# Variants of a minibinder against a bacterial protein adenylyltransferase

The target was a bacterial protein adenylyltransferase: MALENKLNIMDSIELARMEEKISKKKAVELFENGYLDKYKADSFEMLAAIHEYLFGEIYDFAGKVRNVNIAKGNFRFAPVMYLQVAIENVEKMPQSTFDEIIEKYVEMNIAHPFRDGNVPSRYQQQIAA

The starting binder was: MPTAEEILNDNELVMKDFALLFVLMADKRSPEELVALKGMSTEERKETMAKFYEMLLSYLRSN

The two are predicted to dock like this:
């Protein structure tokens, strides 16, 4: 059973294929069209705008901080209770050097602020009771 | 699209392209790969991020 989606696709494999097709096209557009130039490059606002741009035609959750806990195997991403604080703390991290940018990148990935789409593999989605 | 070398030599490009890499490829990174970056030297990090970027380009070009 596929995730609830705006395309009304019921098959999870078909949804994953369509998501890949749409998000690739949208990503190439972002490289070409200057849409991100209005956002501060280090901002969470830009990350959310990217997520919405790539996935907004497919999912209502696109561009929104998740409200469910998620994990990948035994690795648990930031608990929802602390997620907004985690995002704010990462946003405050310095980004003047390459190493600082990498540290910020890693920490934002560990926080994992958005819901994943209908991927066929590796993510467990946990819904808080 | 910029090359991996062009990205690594311009922090603003790094931040924009890593943001796209983050959002689009988040489900394709293992947590182990991400945590490993913390223990790497600057040069090892550059090599690793260049590989991540090349994977993004390959993904975008595939049909």
């Amino acid at each position: 059973m596929a995730l609830e989606n705006k395309l009304n696709i019921m098959d999870s494999i078909e949804l994953a294929r369509m998501e890949e097709k749409i998000s690739k096209k949208k990503a190439v557009e972002l490289f070409e069209n200057g849409y991100l130039d209005k956002y501060k490059a280090d901002s969470f606002e830009m990350l959310a705008a990217i997520h919405e741009y790539l996935f907004g035609e497919i999912y209502d959750f696109a561009g929104k901080v998740r409200n469910v806990n998620i994990a990948k195997g035994n690795f648990r991403f930031a608990p929802v209770m602390y997620l907004q604080v985690a995002i704010e703390n990462v946003e405050k991290m310095p980004q003047s050097t390459f190493d600082e940018i990498i540290e910020k990148y890693v920490e934002m990935n560990i926080a994992h602020p958005f819901r994943d789409g209908n991927v066929p593999s590796r993510y467990q989605q946990q819904i808080a009771a | 699209m910029p090359t991996a070398e062009e990205i690594l030599n311009d922090n603003e490009l790094v931040m924009k392209d890593f943001a796209l890499l983050f959002v689009l490829m988040a489900d394709k990174r293992s947590p182990e790969e991400l945590v490993a970056l913390k223990g790497m030297s600057t040069e090892e990090r550059k090599e690793t991020m260049a590989k991540f970027y090349e994977m993004l380009l390959s993904y975008l070009r595939s049909n």

All structures and binding effects described here were predicted by computation, and none was measured.

1. Binding with D27P was predicted to hold. At the end of the binder's second helix, proline kept the aspartate's contact with target V119, reached target D116 and made a backbone hydrogen bond to target K72. These additions brought no evident advantage, and the starting design remained the incumbent, the best so far.

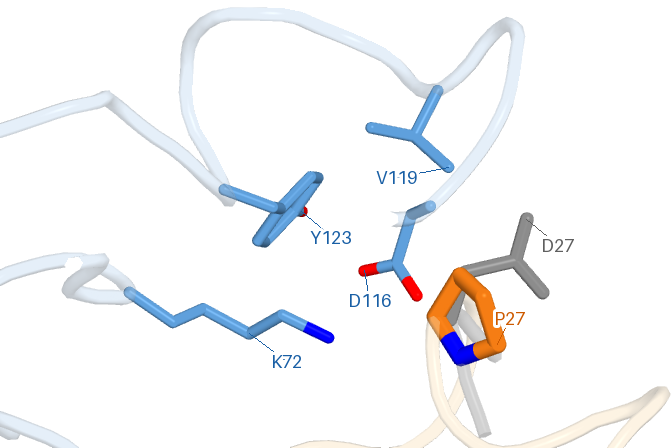
D27P is shown with the old side chain in gray, the new one in orange and target K72, D116, V119 and Y123 in blue. In every panel, a dashed line is a polar contact in that particular model; some don't hold up in repeat predictions, and the text doesn't count them.

2. The F22L variant, modelled with the target, was seemingly no different as a binder. In the second helix, leucine still met target L47, M108 and N109 but lost the ring's contacts with Y105, P113 and F114. The ring therefore looked dispensable, though the incumbent stood.

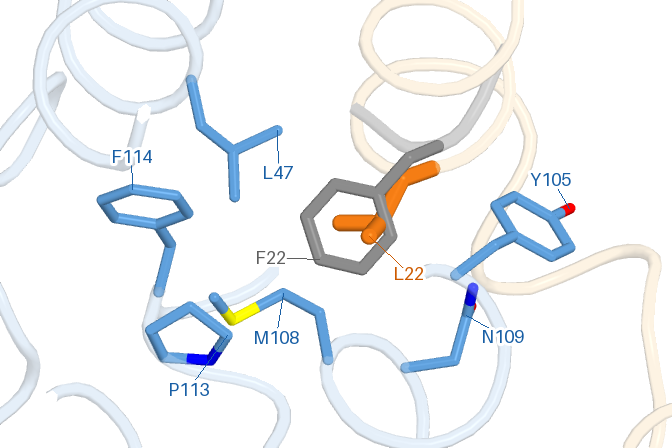
F22L is shown among target L47, Y105, M108, N109, P113 and F114.

3. With K16Y, the modelled binder appeared to bind just as tightly. This second-helix position traded a salt bridge to target D37 for packing against target L36 and M46. One interaction may have paid for the other, and the change was not kept.

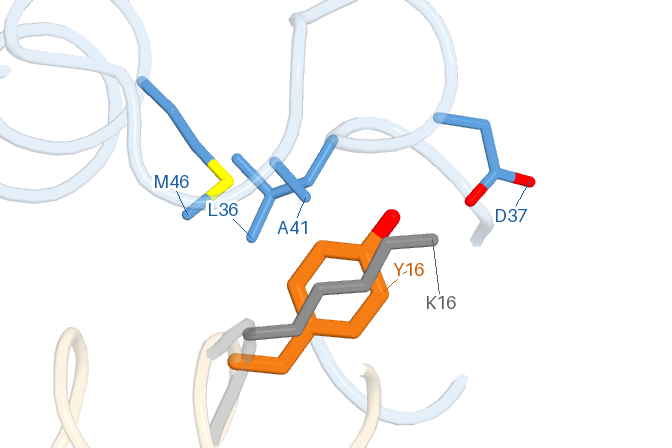
K16Y is shown with target L36, D37, A41 and M46.

4. V23Y and T42S together were, by prediction, probably neutral. The second-helix tyrosine kept valine's contacts with target I50, H51 and L54, added F55 and F114, and hydrogen-bonded to the L47 backbone. In the fourth helix, serine preserved threonine's hydrogen bond to target D99 but not its packing. Losses elsewhere, including the salt bridge from binder K16, may have offset the gains. Neither change was adopted.

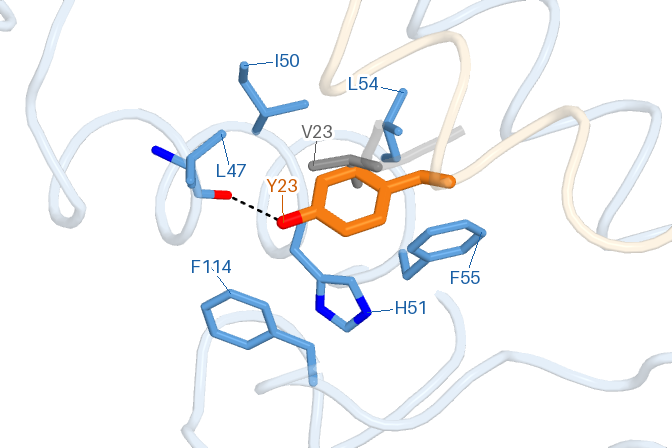
V23Y is shown among target L47, I50, H51, L54, F55 and F114.

5. Once F18Y was made, the binder was expected to grip about as tightly as the incumbent. This second-helix ring stayed against target I102 and Y105 while losing F98 and I101, which suggested that those two contacts contributed little. The variant was set aside.

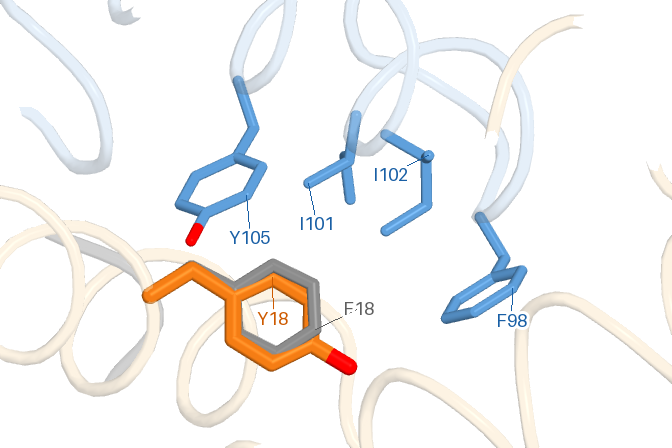
F18Y is shown beside target F98, I101, I102 and Y105.

6. Predicted binding with K28S stayed level. The lysine, at the end of the second helix, had no consistent partner, whereas serine lay against target Y123 and made a backbone hydrogen bond to target Q124. The new contacts did not translate into an advantage, so the incumbent stayed.

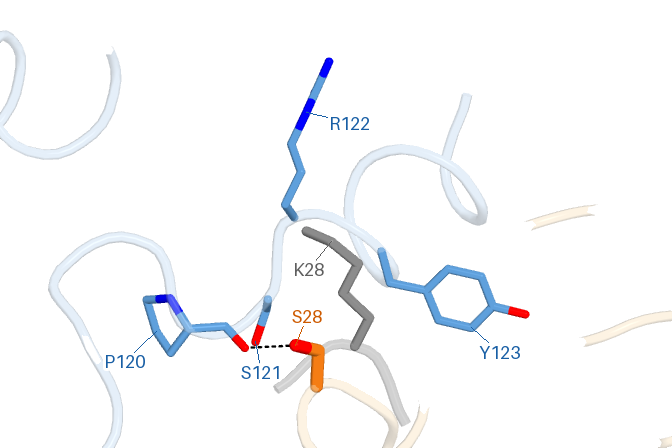
K28S is shown near target P120, S121, R122 and Y123.

7. The D17Y variant, modelled in the complex, was seemingly a stronger binder. Both side chains rested on target F31 from the second helix, but an aromatic ring plausibly suited that phenylalanine better than a carboxylate, which is costly to strip of water. Elsewhere, binder P31 gained target F77, and binder N11 lost its hydrogen bond to the target S96 backbone. This variant became the incumbent.

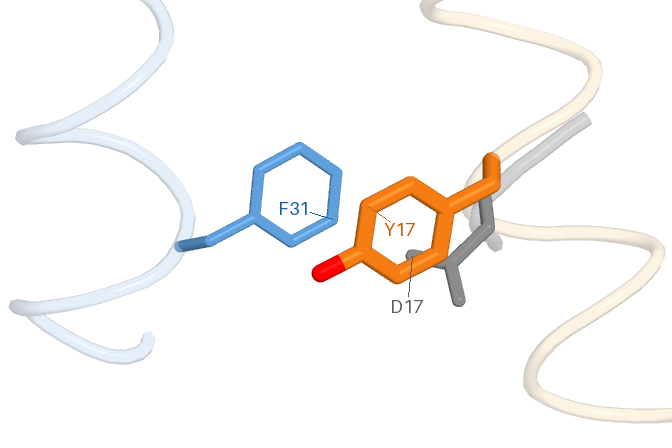
D17Y is shown with target F31.

8. With Y17R, the binder appeared in the model to bind less tightly. Arginine also touched target F31, so the difference probably lay in the quality of the contact, with a flexible, charged chain replacing a largely nonpolar ring. Binder L37 also lost target I102. Y17 was retained.

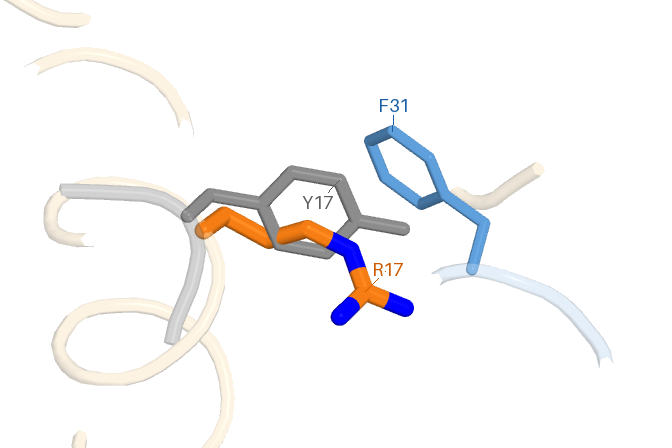
Y17R is shown with target F31.

9. F22Q with L34I probably made a better binder, according to the prediction. Glutamine kept the packing against target L47, M108 and N109, gave up P113 and F114, and hydrogen-bonded to the M108 backbone. In the third helix, isoleucine added target V106 to leucine's contact with N109. The hydrogen bond, the added nonpolar packing or both could have helped, but neither change was tested alone. Both joined D17Y in the new incumbent.

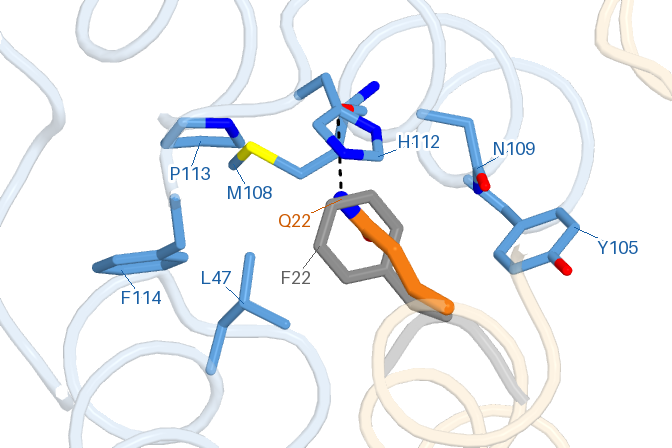
F22Q is shown among target L47, Y105, M108, N109, H112, P113 and F114.

10. Once F18N was made, the binder was predicted to grip more tightly than the incumbent. Phenylalanine had touched target D42, I101, I102 and Y105, and asparagine kept only Y105, so its own contacts did not explain the gain. A smaller residue may have let the helix settle better, since binder V14, M15 and K16 picked up target F98, A41 and F31, respectively. F18N was carried forward.

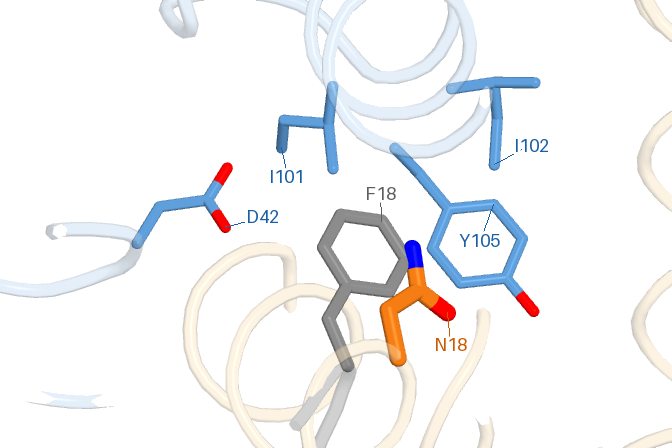
F18N is shown beside target D42, I101, I102 and Y105.

11. Binding with N18F and I34T was predicted to worsen. The restored ring regained target I101 and I102, while threonine touched target V106 and N109 as isoleucine had. Undoing the previous change could have accounted for the decline, leaving the effect of the more polar threonine unresolved. Both changes were dropped.

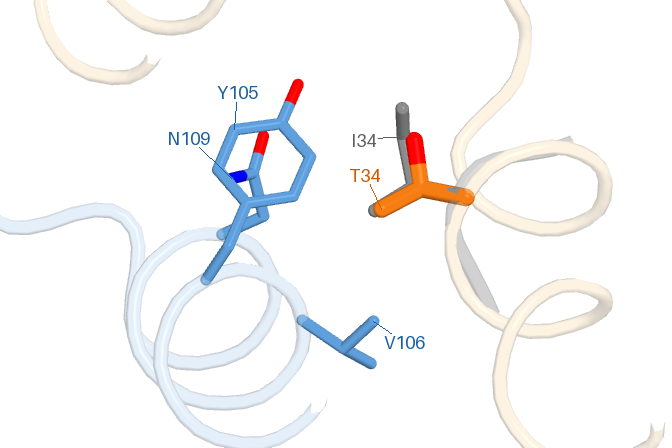
I34T is shown with target Y105, V106 and N109.

12. Modelled against the target, the N11M variant seemed neither stronger nor weaker. Early in the second helix, methionine kept asparagine's contact with target I101 and extended to F98. More nonpolar surface apparently bought little here, and the incumbent was unchanged.

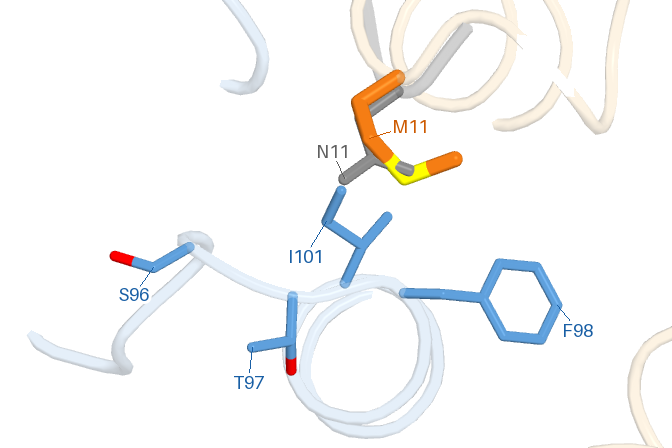
N11M is shown near target S96, T97, F98 and I101.

13. With T42K, the binder appeared to bind just as tightly in the prediction. Lysine lost threonine's hydrogen bond to target D99 and lay against both F98 and D99, forming no salt bridge despite the acid's opposite charge. That hydrogen bond seemed replaceable, but the incumbent kept T42.

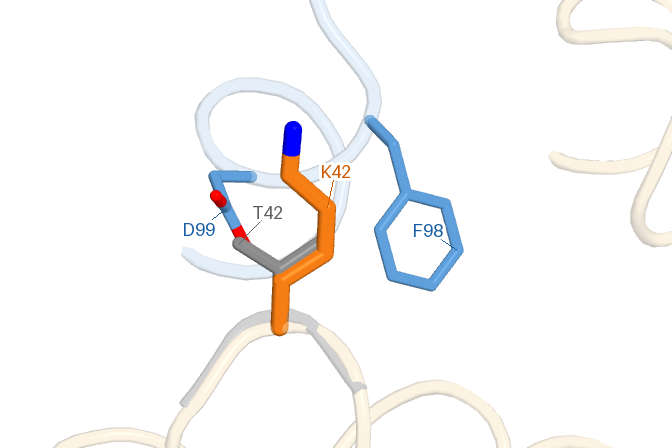
T42K is shown beside target F98 and D99.

14. A19R with R45W was computed to give a probably worse binder. In the second helix, alanine had only grazed target M46, L47 and I50, whereas arginine packed against M46, L47 and M108 and formed a salt bridge with D42. In the fourth helix, tryptophan kept target F98 and I102 but forfeited arginine's salt bridges to D99 and E103. Binder D27 also came close to the like-charged target D116. Lost charge pairing was a plausible cause, though crowding at position 19 could not be excluded. The pair was rejected.

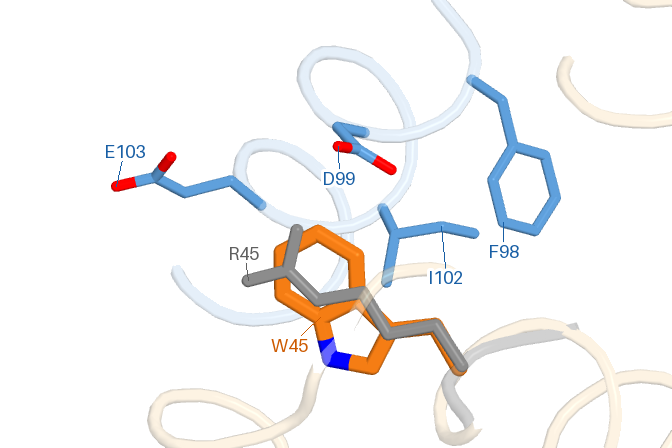
R45W is shown among target F98, D99, I102 and E103.

15. Once L37A was made, the binder was expected to grip more loosely than the incumbent. From the third helix, leucine had covered target I102, Y105 and V106, while alanine made no lasting contact. It was presumably too short to reach this hydrophobic patch, and leucine stayed.

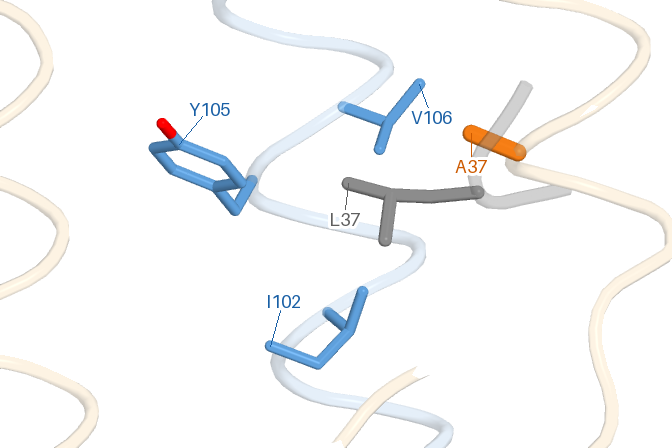
L37A is shown with target I102, Y105 and V106.

16. Predicted binding with V14W and R29M weakened. The second-helix tryptophan added target I101 and I102 to valine's contact with F98, but binder L8 and N11 lost their hold on that patch. In the loop after that helix, methionine kept the backbone hydrogen bond to target K72 and lost arginine's hydrogen bond to target Y105. Either the added bulk or the missing bond might have been responsible, and neither change was kept.

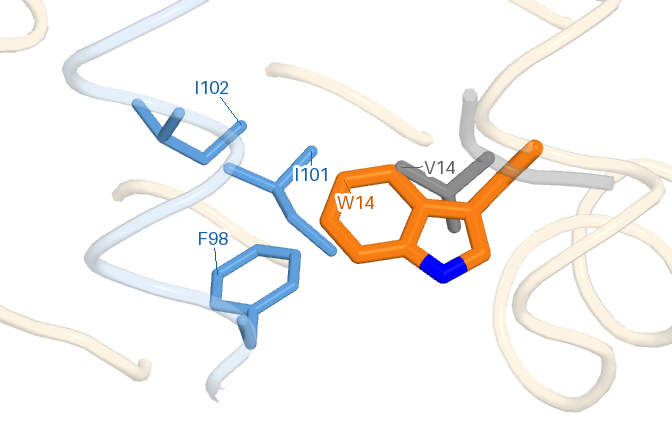
V14W is shown beside target F98, I101 and I102.

17. The N11E variant, modelled in the complex, seemingly matched the incumbent as a binder. Glutamate retained target I101, added T97 and hydrogen-bonded to the F98 backbone. The cost of partly desolvating a charge may have cancelled that gain, and the incumbent stood.

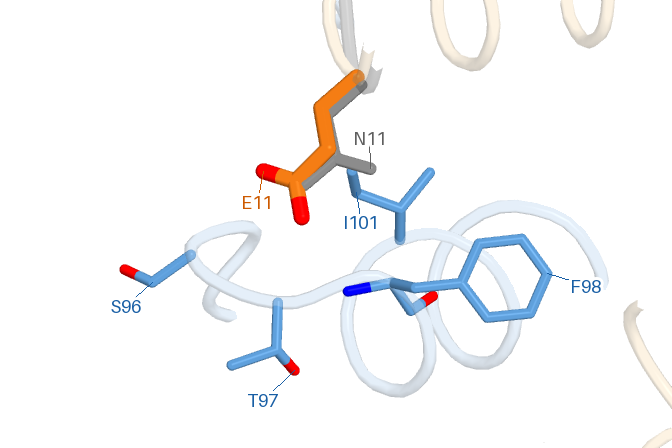
N11E is shown near target S96, T97, F98 and I101.

18. With N11V, the modelled binder appeared to bind about as tightly as before. Valine, like asparagine, touched only target I101, and it was not adopted. Taken with methionine and glutamate, it suggested a position largely indifferent to side-chain chemistry.

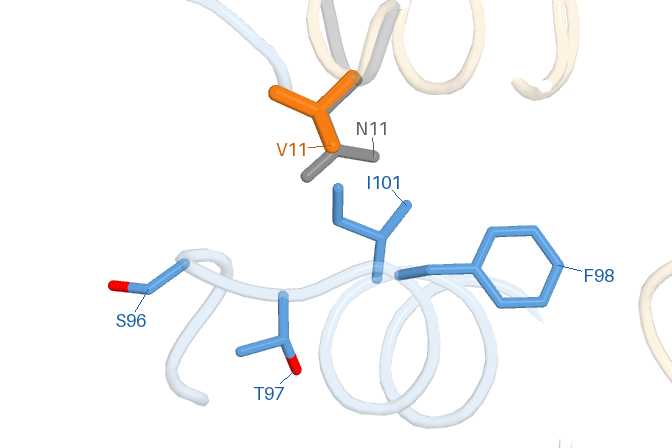
N11V is shown with target S96, T97, F98 and I101.

The best design overall carried D17Y, F18N, F22Q and L34I. It was predicted to be a far better binder than the start, with a confidently modelled interface. Its sequence was: MPTAEEILNDNELVMKYNALLQVLMADKRSPEEIVALKGMSTEERKETMAKFYEMLLSYLRSN

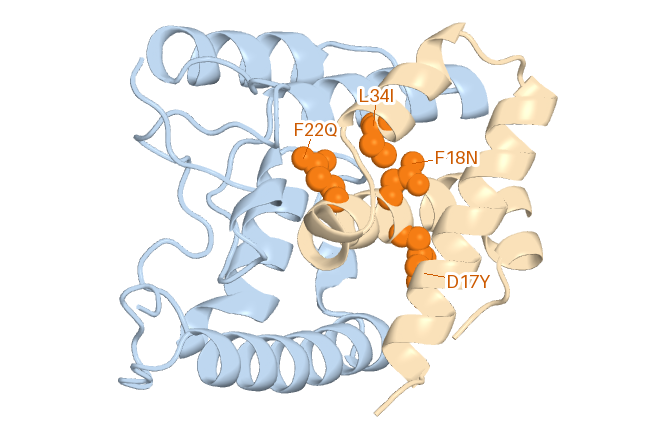
The whole final complex is shown with the target in pale blue, the binder in pale orange and the side chains that differ from the start as orange spheres.

Against this target, the predictions favored a second helix with an aromatic residue at binder position 17 facing target F31, and the smaller, polar asparagine rather than a ring at 18 beside target Y105. They also favored, as a pair, glutamine at 22 bonding to the target M108 backbone and isoleucine at 34 against target V106. Binder position 37 appeared to need a hydrophobic side chain long enough to reach target I102, Y105 and V106.

Less certainly, since the evidence came from paired changes, the predictions favored keeping binder R45 for its salt bridges to target D99 and E103, binder R29 for its hydrogen bond to target Y105, and small residues at binder positions 14 and 19. Binder positions 11, 16, 27, 28 and 42 tolerated what was tried. The things to avoid were a charge at 17, a truncation at 37 and the assumption that more contacts would mean tighter predicted binding.